# Fitting a nanobody to a Rap1a immunity protein

This site asks a binder to cover exposed hydrophobic side chains while satisfying the charged and polar groups among them. The target is a Rap1a immunity protein domain-containing protein from Enterobacterales.

Target sequence: MGFTMKKTLALFSALIPLYSVAGFYNGNDLDYWASSLSKSNKGLPLTASNESDASAFQGYVAGVYDTGEGVLFCPPERSALKQMTDIVTDYLIKHPEKRNAQGADLVSIALSEKFPCKK

Starting nanobody: QVQLVESGGGSVQAGGSLRLSCAASGSTSTIKIMAWFRQAPGKGREGVAVIDRGIHYADAVKGRFTISQDNAKNTLYLQMNSLKPEDTAMYYCAALPGFLLSNAYFDPVLYAYWGQGTQVTVSS

Modelled complex:
Amino acid sequence: MGFTMKKTLALFSALIPLYSVAGFYNGNDLDYWASSLSKSNKGLPLTASNESDASAFQGYVAGVYDTGEGVLFCPPERSALKQMTDIVTDYLIKHPEKRNAQGADLVSIALSEKFPCKK
Amino acid sequence: QVQLVESGGGSVQAGGSLRLSCAASGSTSTIKIMAWFRQAPGKGREGVAVIDRGIHYADAVKGRFTISQDNAKNTLYLQMNSLKPEDTAMYYCAALPGFLLSNAYFDPVLYAYWGQGTQVTVSS
Repeated sequence: MGFTMKKTLALFSALIPLYSVAGFYNGNDLDYWASSLSKSNKGLPLTASNESDASAFQGYVAGVYDTGEGVLFCPPERSALKQMTDIVTDYLIKHPEKRNAQGADLVSIALSEKFPCKK
Repeated sequence: QVQLVESGGGSVQAGGSLRLSCAASGSTSTIKIMAWFRQAPGKGREGVAVIDRGIHYADAVKGRFTISQDNAKNTLYLQMNSLKPEDTAMYYCAALPGFLLSNAYFDPVLYAYWGQGTQVTVSS
């Protein structure tokens, strides 16, 4: 959909996405960052850019985790962030067709699938 | 794994009603979001109605269609009233075993499980 019109509505919304959602990062951004974290986990050399990207992925996943834990997904107590980033990385690798979706949704889906809450 | 099977489609004249059903089987306790999508000939797949933590409708069907579910029977329903020729499409049931943080509940790429579809044809 473009910028203009429909309905009985008035106009202007670049986002009137009927059902689109804005976000800063999508699954392609996350997948790129996740590759830098994978290098770090294997002890491979990192550039400064790779270190920054790895940290961005860790922070992004941690942010979604802190927002959703106990509500959207229920991992065991004392679950490590590395486990969460491993799960999200695997999800992104297995679902390249979903990478245009908003990053937070992909993280939430990946964690929700692995750690459903009871009831 | 989850299997979804739609039923209840058919032909009806404009102004009529149909009730679609979607029976879910398998690991149904993992499903968090269920939805109806539709695809008209020559067009892309579009969202119709979704149950997540709330209920959401596409503008084109709001007030005419009602989504509901019966958890005891693992069945999703779509009551379609005041049908129009523009509602002619293949209707699909879809399920997502996770939650969204955004309002992208009508993005079909996010749904993991799909039924084969049931045809609804509305003649003028």

All structures here are modeled, so every effect on binding is a prediction, not a measurement. Numbering is sequential along each chain, with no antibody scheme. Replacements are always in the binder, and the reference is the best design so far.

## 1. Positions 29, 99 and 101

The replacements are serine 29 to aspartate in CDR1, with phenylalanine 99 to leucine and leucine 101 to isoleucine in CDR3. Ser29 has no stable contact, Phe99 rests on target Leu72, and Leu101 meets target Val64, Leu72, Ala104 and Ser108. With these replacements, predicted binding gets better, making this the reference.

Ile101 trades target Val64 for Thr67 and adds packing against Asp105. Leu99 preserves backbone hydrogen bonds to target Ser108 and Ser112, while Asp29 stays free. No single replacement can be credited.

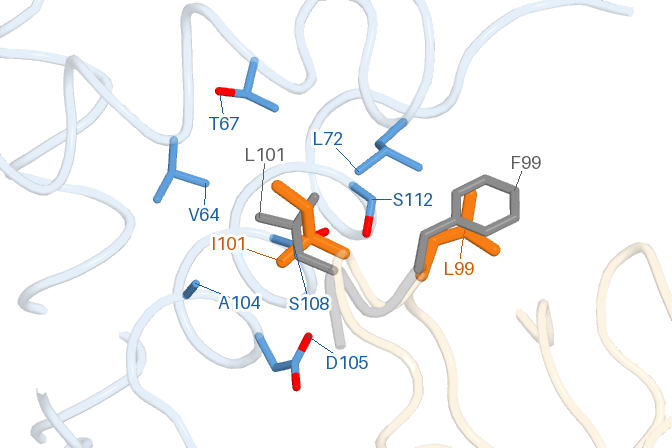
Leucine 101 to isoleucine and phenylalanine 99 to leucine (old gray, new orange) near target Thr67, Leu72 and Ser108 (blue). These views use one predicted model apiece and draw its polar contacts as dashes; the text counts only contacts that most of the models share.

## 2. Positions 53 and 102

Arg53 in CDR2 grazes target Val71, and Ser102 hydrogen-bonds to target Gln102 and Asp105. Arginine 53 to glutamine with serine 102 to asparagine: likely a poorer binder than the reference.

Gln53 remains peripheral. Asn102 keeps its bond to target Gln102 but loses the side-chain bond to Asp105, which may suit a short hydroxyl better.

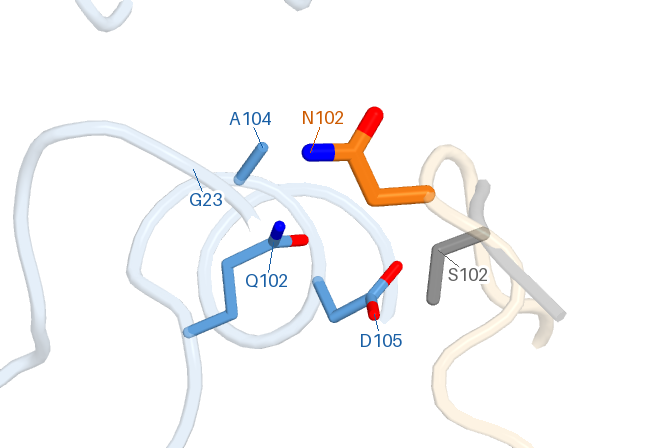
Serine 102 to asparagine beside target Gln102, Ala104 and Asp105.

## 3. Positions 96, 101 and 110

This design combines leucine 96 to tyrosine, isoleucine 101 to alanine and leucine 110 to tryptophan. Both leucines touch target Ile109, and Ile101 covers the patch around target Leu72. When these go in, predicted affinity falls sharply.

No reliable pose emerges, so contacts cannot apportion the loss.

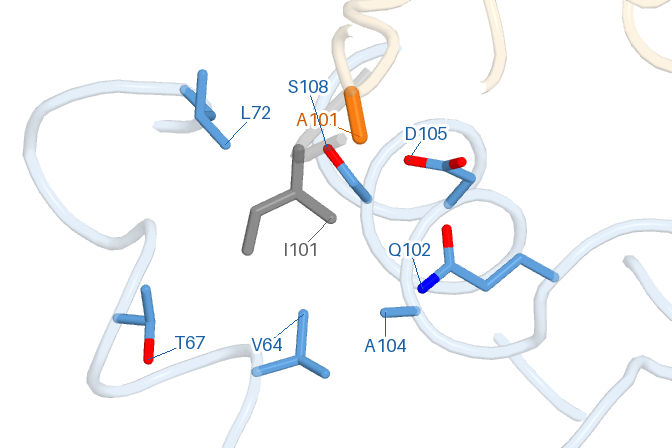
Isoleucine 101 to alanine, overlaid on the earlier pose, near target Thr67, Leu72 and Ala104.

## 4. Positions 99, 101 and 112

Here the replacements are leucine 99 to tyrosine, isoleucine 101 to leucine and alanine 112 to lysine. Leu99 and Ile101 share target Leu72, while Ala112 brushes target Lys98. Set against the reference, the variant's computed binding is inferior.

Lys112 forms a salt bridge with target Glu113, but Tyr99 loses the bond to target Ser112 and Leu101 packs less widely. These losses may outweigh the charge pair.

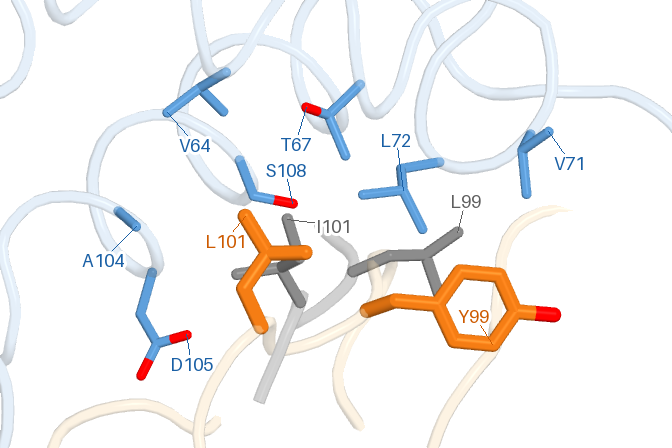
Isoleucine 101 to leucine and leucine 99 to tyrosine near target Leu72, Ala104 and Ser108.

## 5. Position 112

Alanine 112 to lysine now comes alone, at the fringe beside target Lys98. Predicted binding gets worse.

The bridge to target Glu113 forms again, but Leu99 loses target Ser112 and Ile101 stops packing against target Thr67 and Asp105. A peripheral salt bridge apparently does not repay disturbing the loop.

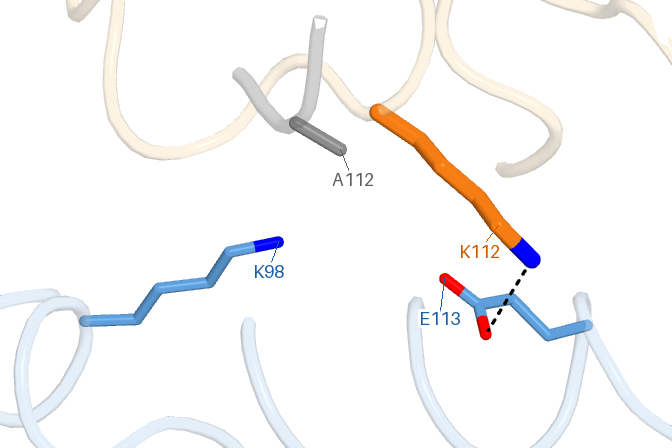
Alanine 112 to lysine with target Lys98 and Glu113.

## 6. Positions 99 and 110

Leu99 lies against target Leu72, and Leu110 against target Ala101 and Ile109. Leucine 99 to threonine with leucine 110 to asparagine: likely a much poorer binder than the reference.

Thr99 adds hydrogen bonds, including to target Ser108 and Ser112, while Asn110 only skims the surface. Polar groups must shed water to bond, so the additions probably cannot offset lost hydrophobic cover.

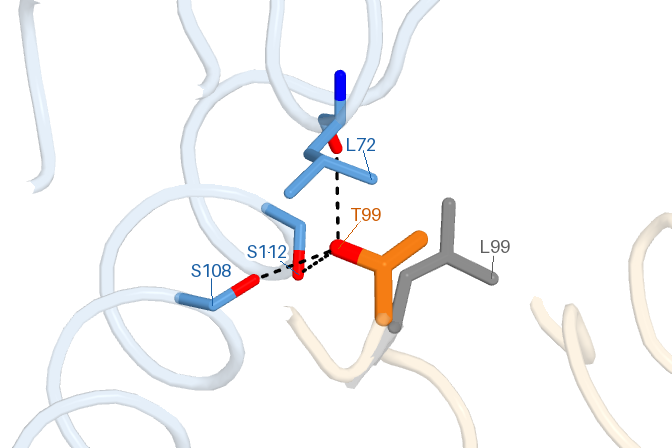
Leucine 99 to threonine with target Leu72, Ser108 and Ser112.

## 7. Positions 96 and 101

Leu96 contacts target Ile109, and Ile101 sits against target Leu72 and Ala104. With leucine 96 to phenylalanine and isoleucine 101 to leucine in the binder, expected affinity falls steeply.

The pose is uncertain. Leu101 has allowed a defined pose before, whereas neither design with a ring at 96 does. Crowding there is plausible, though not isolated.

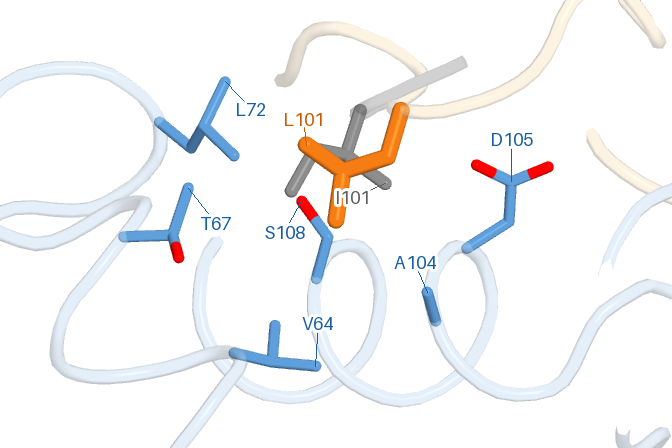
Isoleucine 101 to leucine near target Val64, Leu72 and Ala104.

## 8. Position 31

Isoleucine 31 to glutamine alters a CDR1 residue with no lasting target contact. Against the reference, modeled binding proves superior, and this design becomes the reference.

The pose shifts. Gln31 hydrogen-bonds to the backbone of target Val71 and pairs backbone to backbone with Cys117. Binder Asp29 pairs likewise with target Lys119, and binder Thr30 meets target Pro116. Anchoring the target's C-terminal tail seems worth the contacts that Leu99 and Ile101 give up.

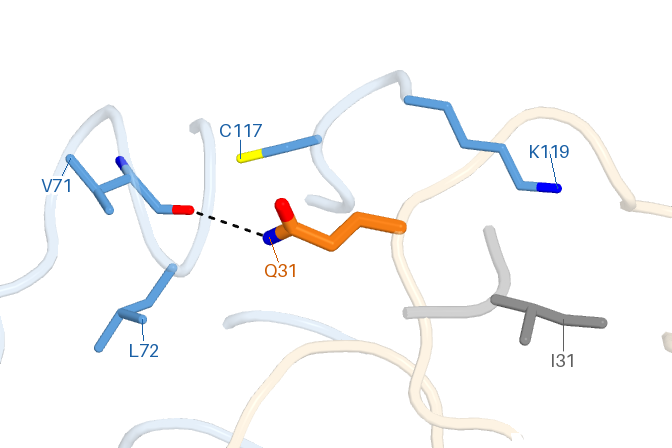
Isoleucine 31 to glutamine, the old binder overlaid on the new pose, with target Val71, Cys117 and Lys119.

## 9. Position 100

Leu100 presses against target Asp105 and Ile109. When it comes to leucine 100 to arginine, predicted binding gets far worse.

No dependable pose results. Despite the nearby aspartate, this spot may be too enclosed for a long, charged side chain.

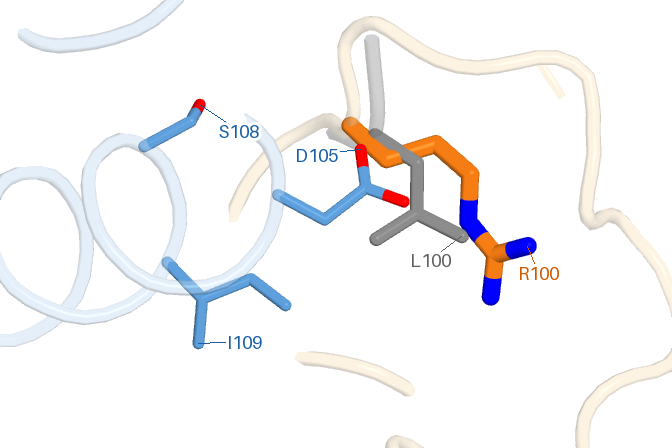
Leucine 100 to arginine near target Asp105, Ser108 and Ile109.

## 10. Positions 30 and 110

Thr30 touches target Pro116, and Leu110 now only target Ile109. Threonine 30 to aspartate with leucine 110 to tryptophan: likely a better binder than the reference. Both carry forward.

Asp30 keeps its contact and adds a salt bridge to target Lys118. Trp110 spreads across target Lys98, Ala101, Asp105, Leu106 and Ile109. Charge pairing, the broad indole ring or both could explain the gain.

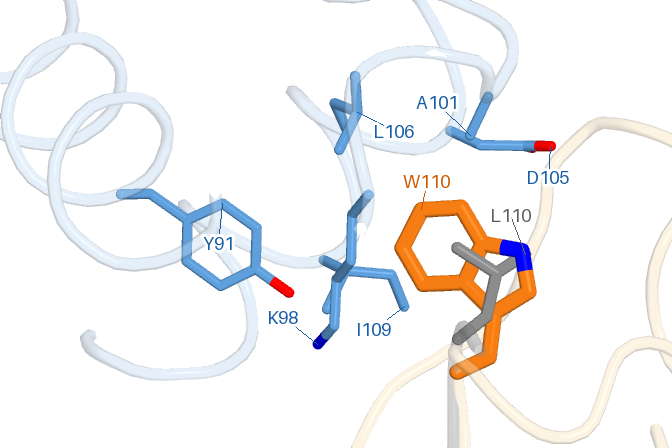
Leucine 110 to tryptophan among target Lys98, Ala101, Leu106 and Ile109.

## 11. Positions 100 and 107

Leu100 covers target Asp105 and Ile109, and Asp107 meets target Tyr19. When leucine 100 to valine and aspartate 107 to leucine go in, computed affinity drops heavily.

Val100 keeps the same partners and Leu107 adds target Val21, yet CDR1 loses contacts with target Pro116 and Lys119. The local contacts do not explain this distant loosening.

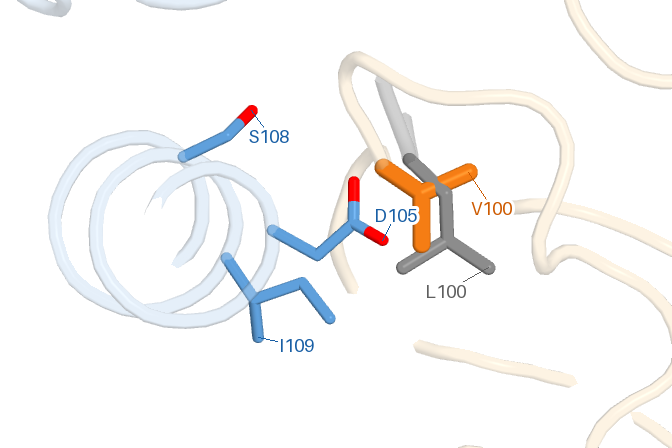
Leucine 100 to valine beside target Asp105 and Ile109.

## 12. Positions 31 and 110

Glutamine 31 to leucine accompanies tryptophan 110 to leucine. Gln31 holds target Val71 and Cys117, and Trp110 spans the patch around target Leu106. Compared with the reference, predicted binding is greatly inferior.

Leu31 disengages, and CDR1's bonds to target Lys119 vanish. Leu110 gains a backbone bond to target Lys98 but packs against only Ala101 and Ile109. Either replacement could contribute.

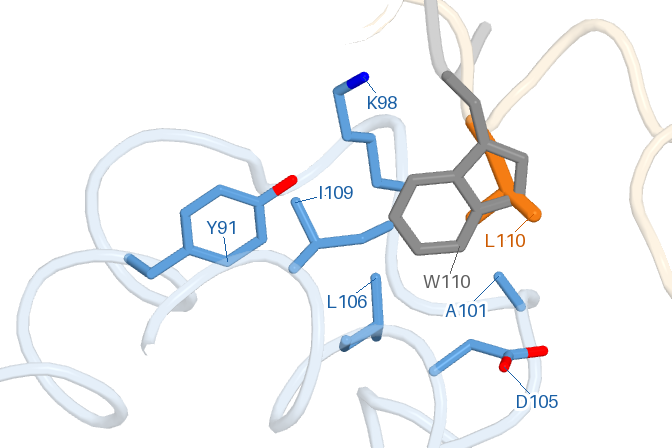
Tryptophan 110 to leucine among target Lys98, Ala101, Leu106 and Ile109.

## 13. Position 102

Ser102 bonds to target Asp105 through both hydroxyl and backbone. With serine 102 to threonine, modeled binding gets worse.

Thr102 keeps both bonds and adds packing against that aspartate, so the contacts show no clear cause. Its extra methyl may strain the fit.

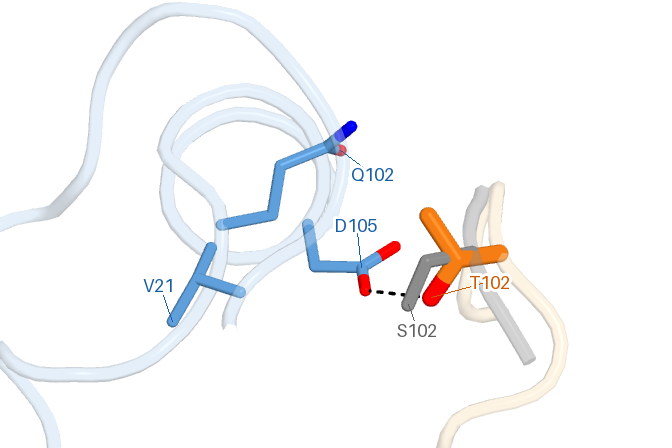
Serine 102 to threonine near target Val21, Gln102 and Asp105.

## 14. Position 31

Gln31 links target Val71 and Cys117. Glutamine 31 to leucine alone: likely a far poorer binder than the reference.

Leu31 merely grazes target Lys119, and CDR1 loses its backbone bonds there and its salt bridge to target Lys118. Like isoleucine, leucine offers no side-chain hydrogen bond, suggesting that glutamine's amide seats the loop.

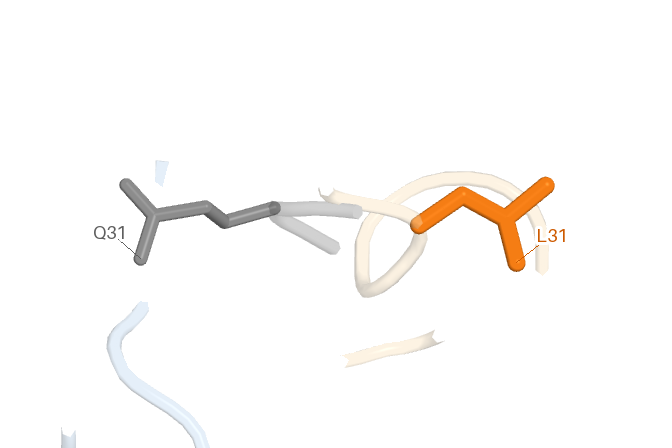
Glutamine 31 to leucine, the old binder overlaid on the new pose.

## 15. Positions 30, 101 and 102

This design combines aspartate 30 to proline, isoleucine 101 to valine and serine 102 to arginine. The old residues' partners include target Lys118, Leu72 and Asp105, respectively. With all three in place, predicted affinity falls sharply.

There is no trustworthy pose. Lost charge pairing, reduced packing and arginine's bulk are all possible causes.

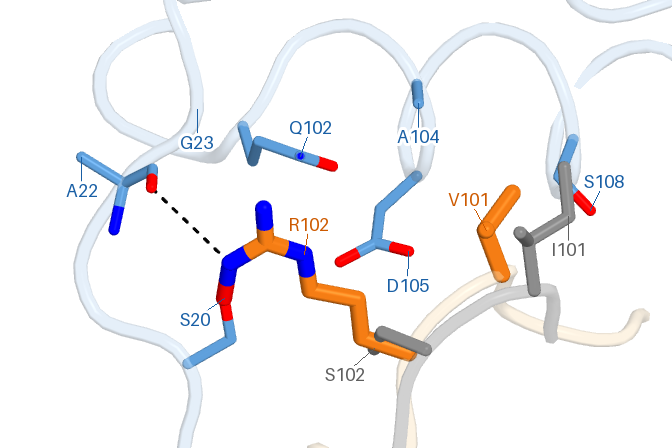
Isoleucine 101 to valine and serine 102 to arginine near target Gln102, Ala104 and Asp105.

## What this target wants

Design 10 is the best overall, with far better predicted binding than the start. It carries Asp29, Asp30, Gln31, Leu99, Ile101 and Trp110.

Final sequence: QVQLVESGGGSVQAGGSLRLSCAASGSTDDQKIMAWFRQAPGKGREGVAVIDRGIHYADAVKGRFTISQDNAKNTLYLQMNSLKPEDTAMYYCAALPGLLISNAYFDPVWYAYWGQGTQVTVSS

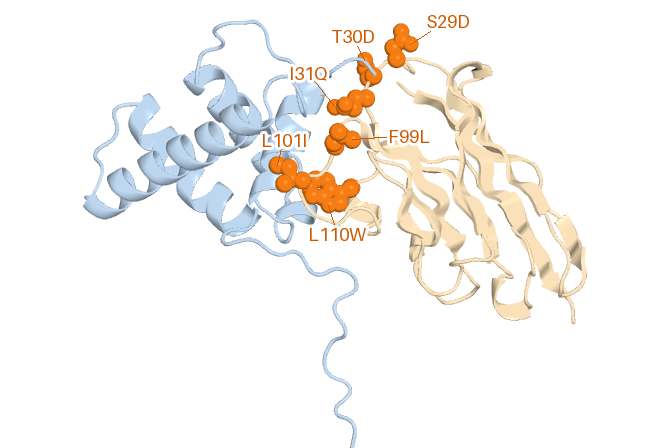
The final complex, target pale blue and binder pale orange, with side chains changed from the start as orange spheres.

The predictions favor a largely hydrophobic CDR3 and a polar CDR1. In CDR3, they favor leucines at 96 and 100 against target Ile109, aliphatic residues at 99 and 101 around target Leu72, and a small serine at 102 for target Asp105. In CDR1, glutamine at 31 has the clearest support, apparently holding the loop against the target's tail. Aspartate at 30, facing target Lys118, and a broad tryptophan at 110 are favored as a pair.

The predictions disfavor aliphatic residues at 31, arginine at 100, larger residues at 102 and lysine at 112. Rings at 96 and polar residues at 99 and 110 are suspect, though seen only in combinations. An added hydrogen bond or salt bridge is best judged by what the rest of the interface gives up for it.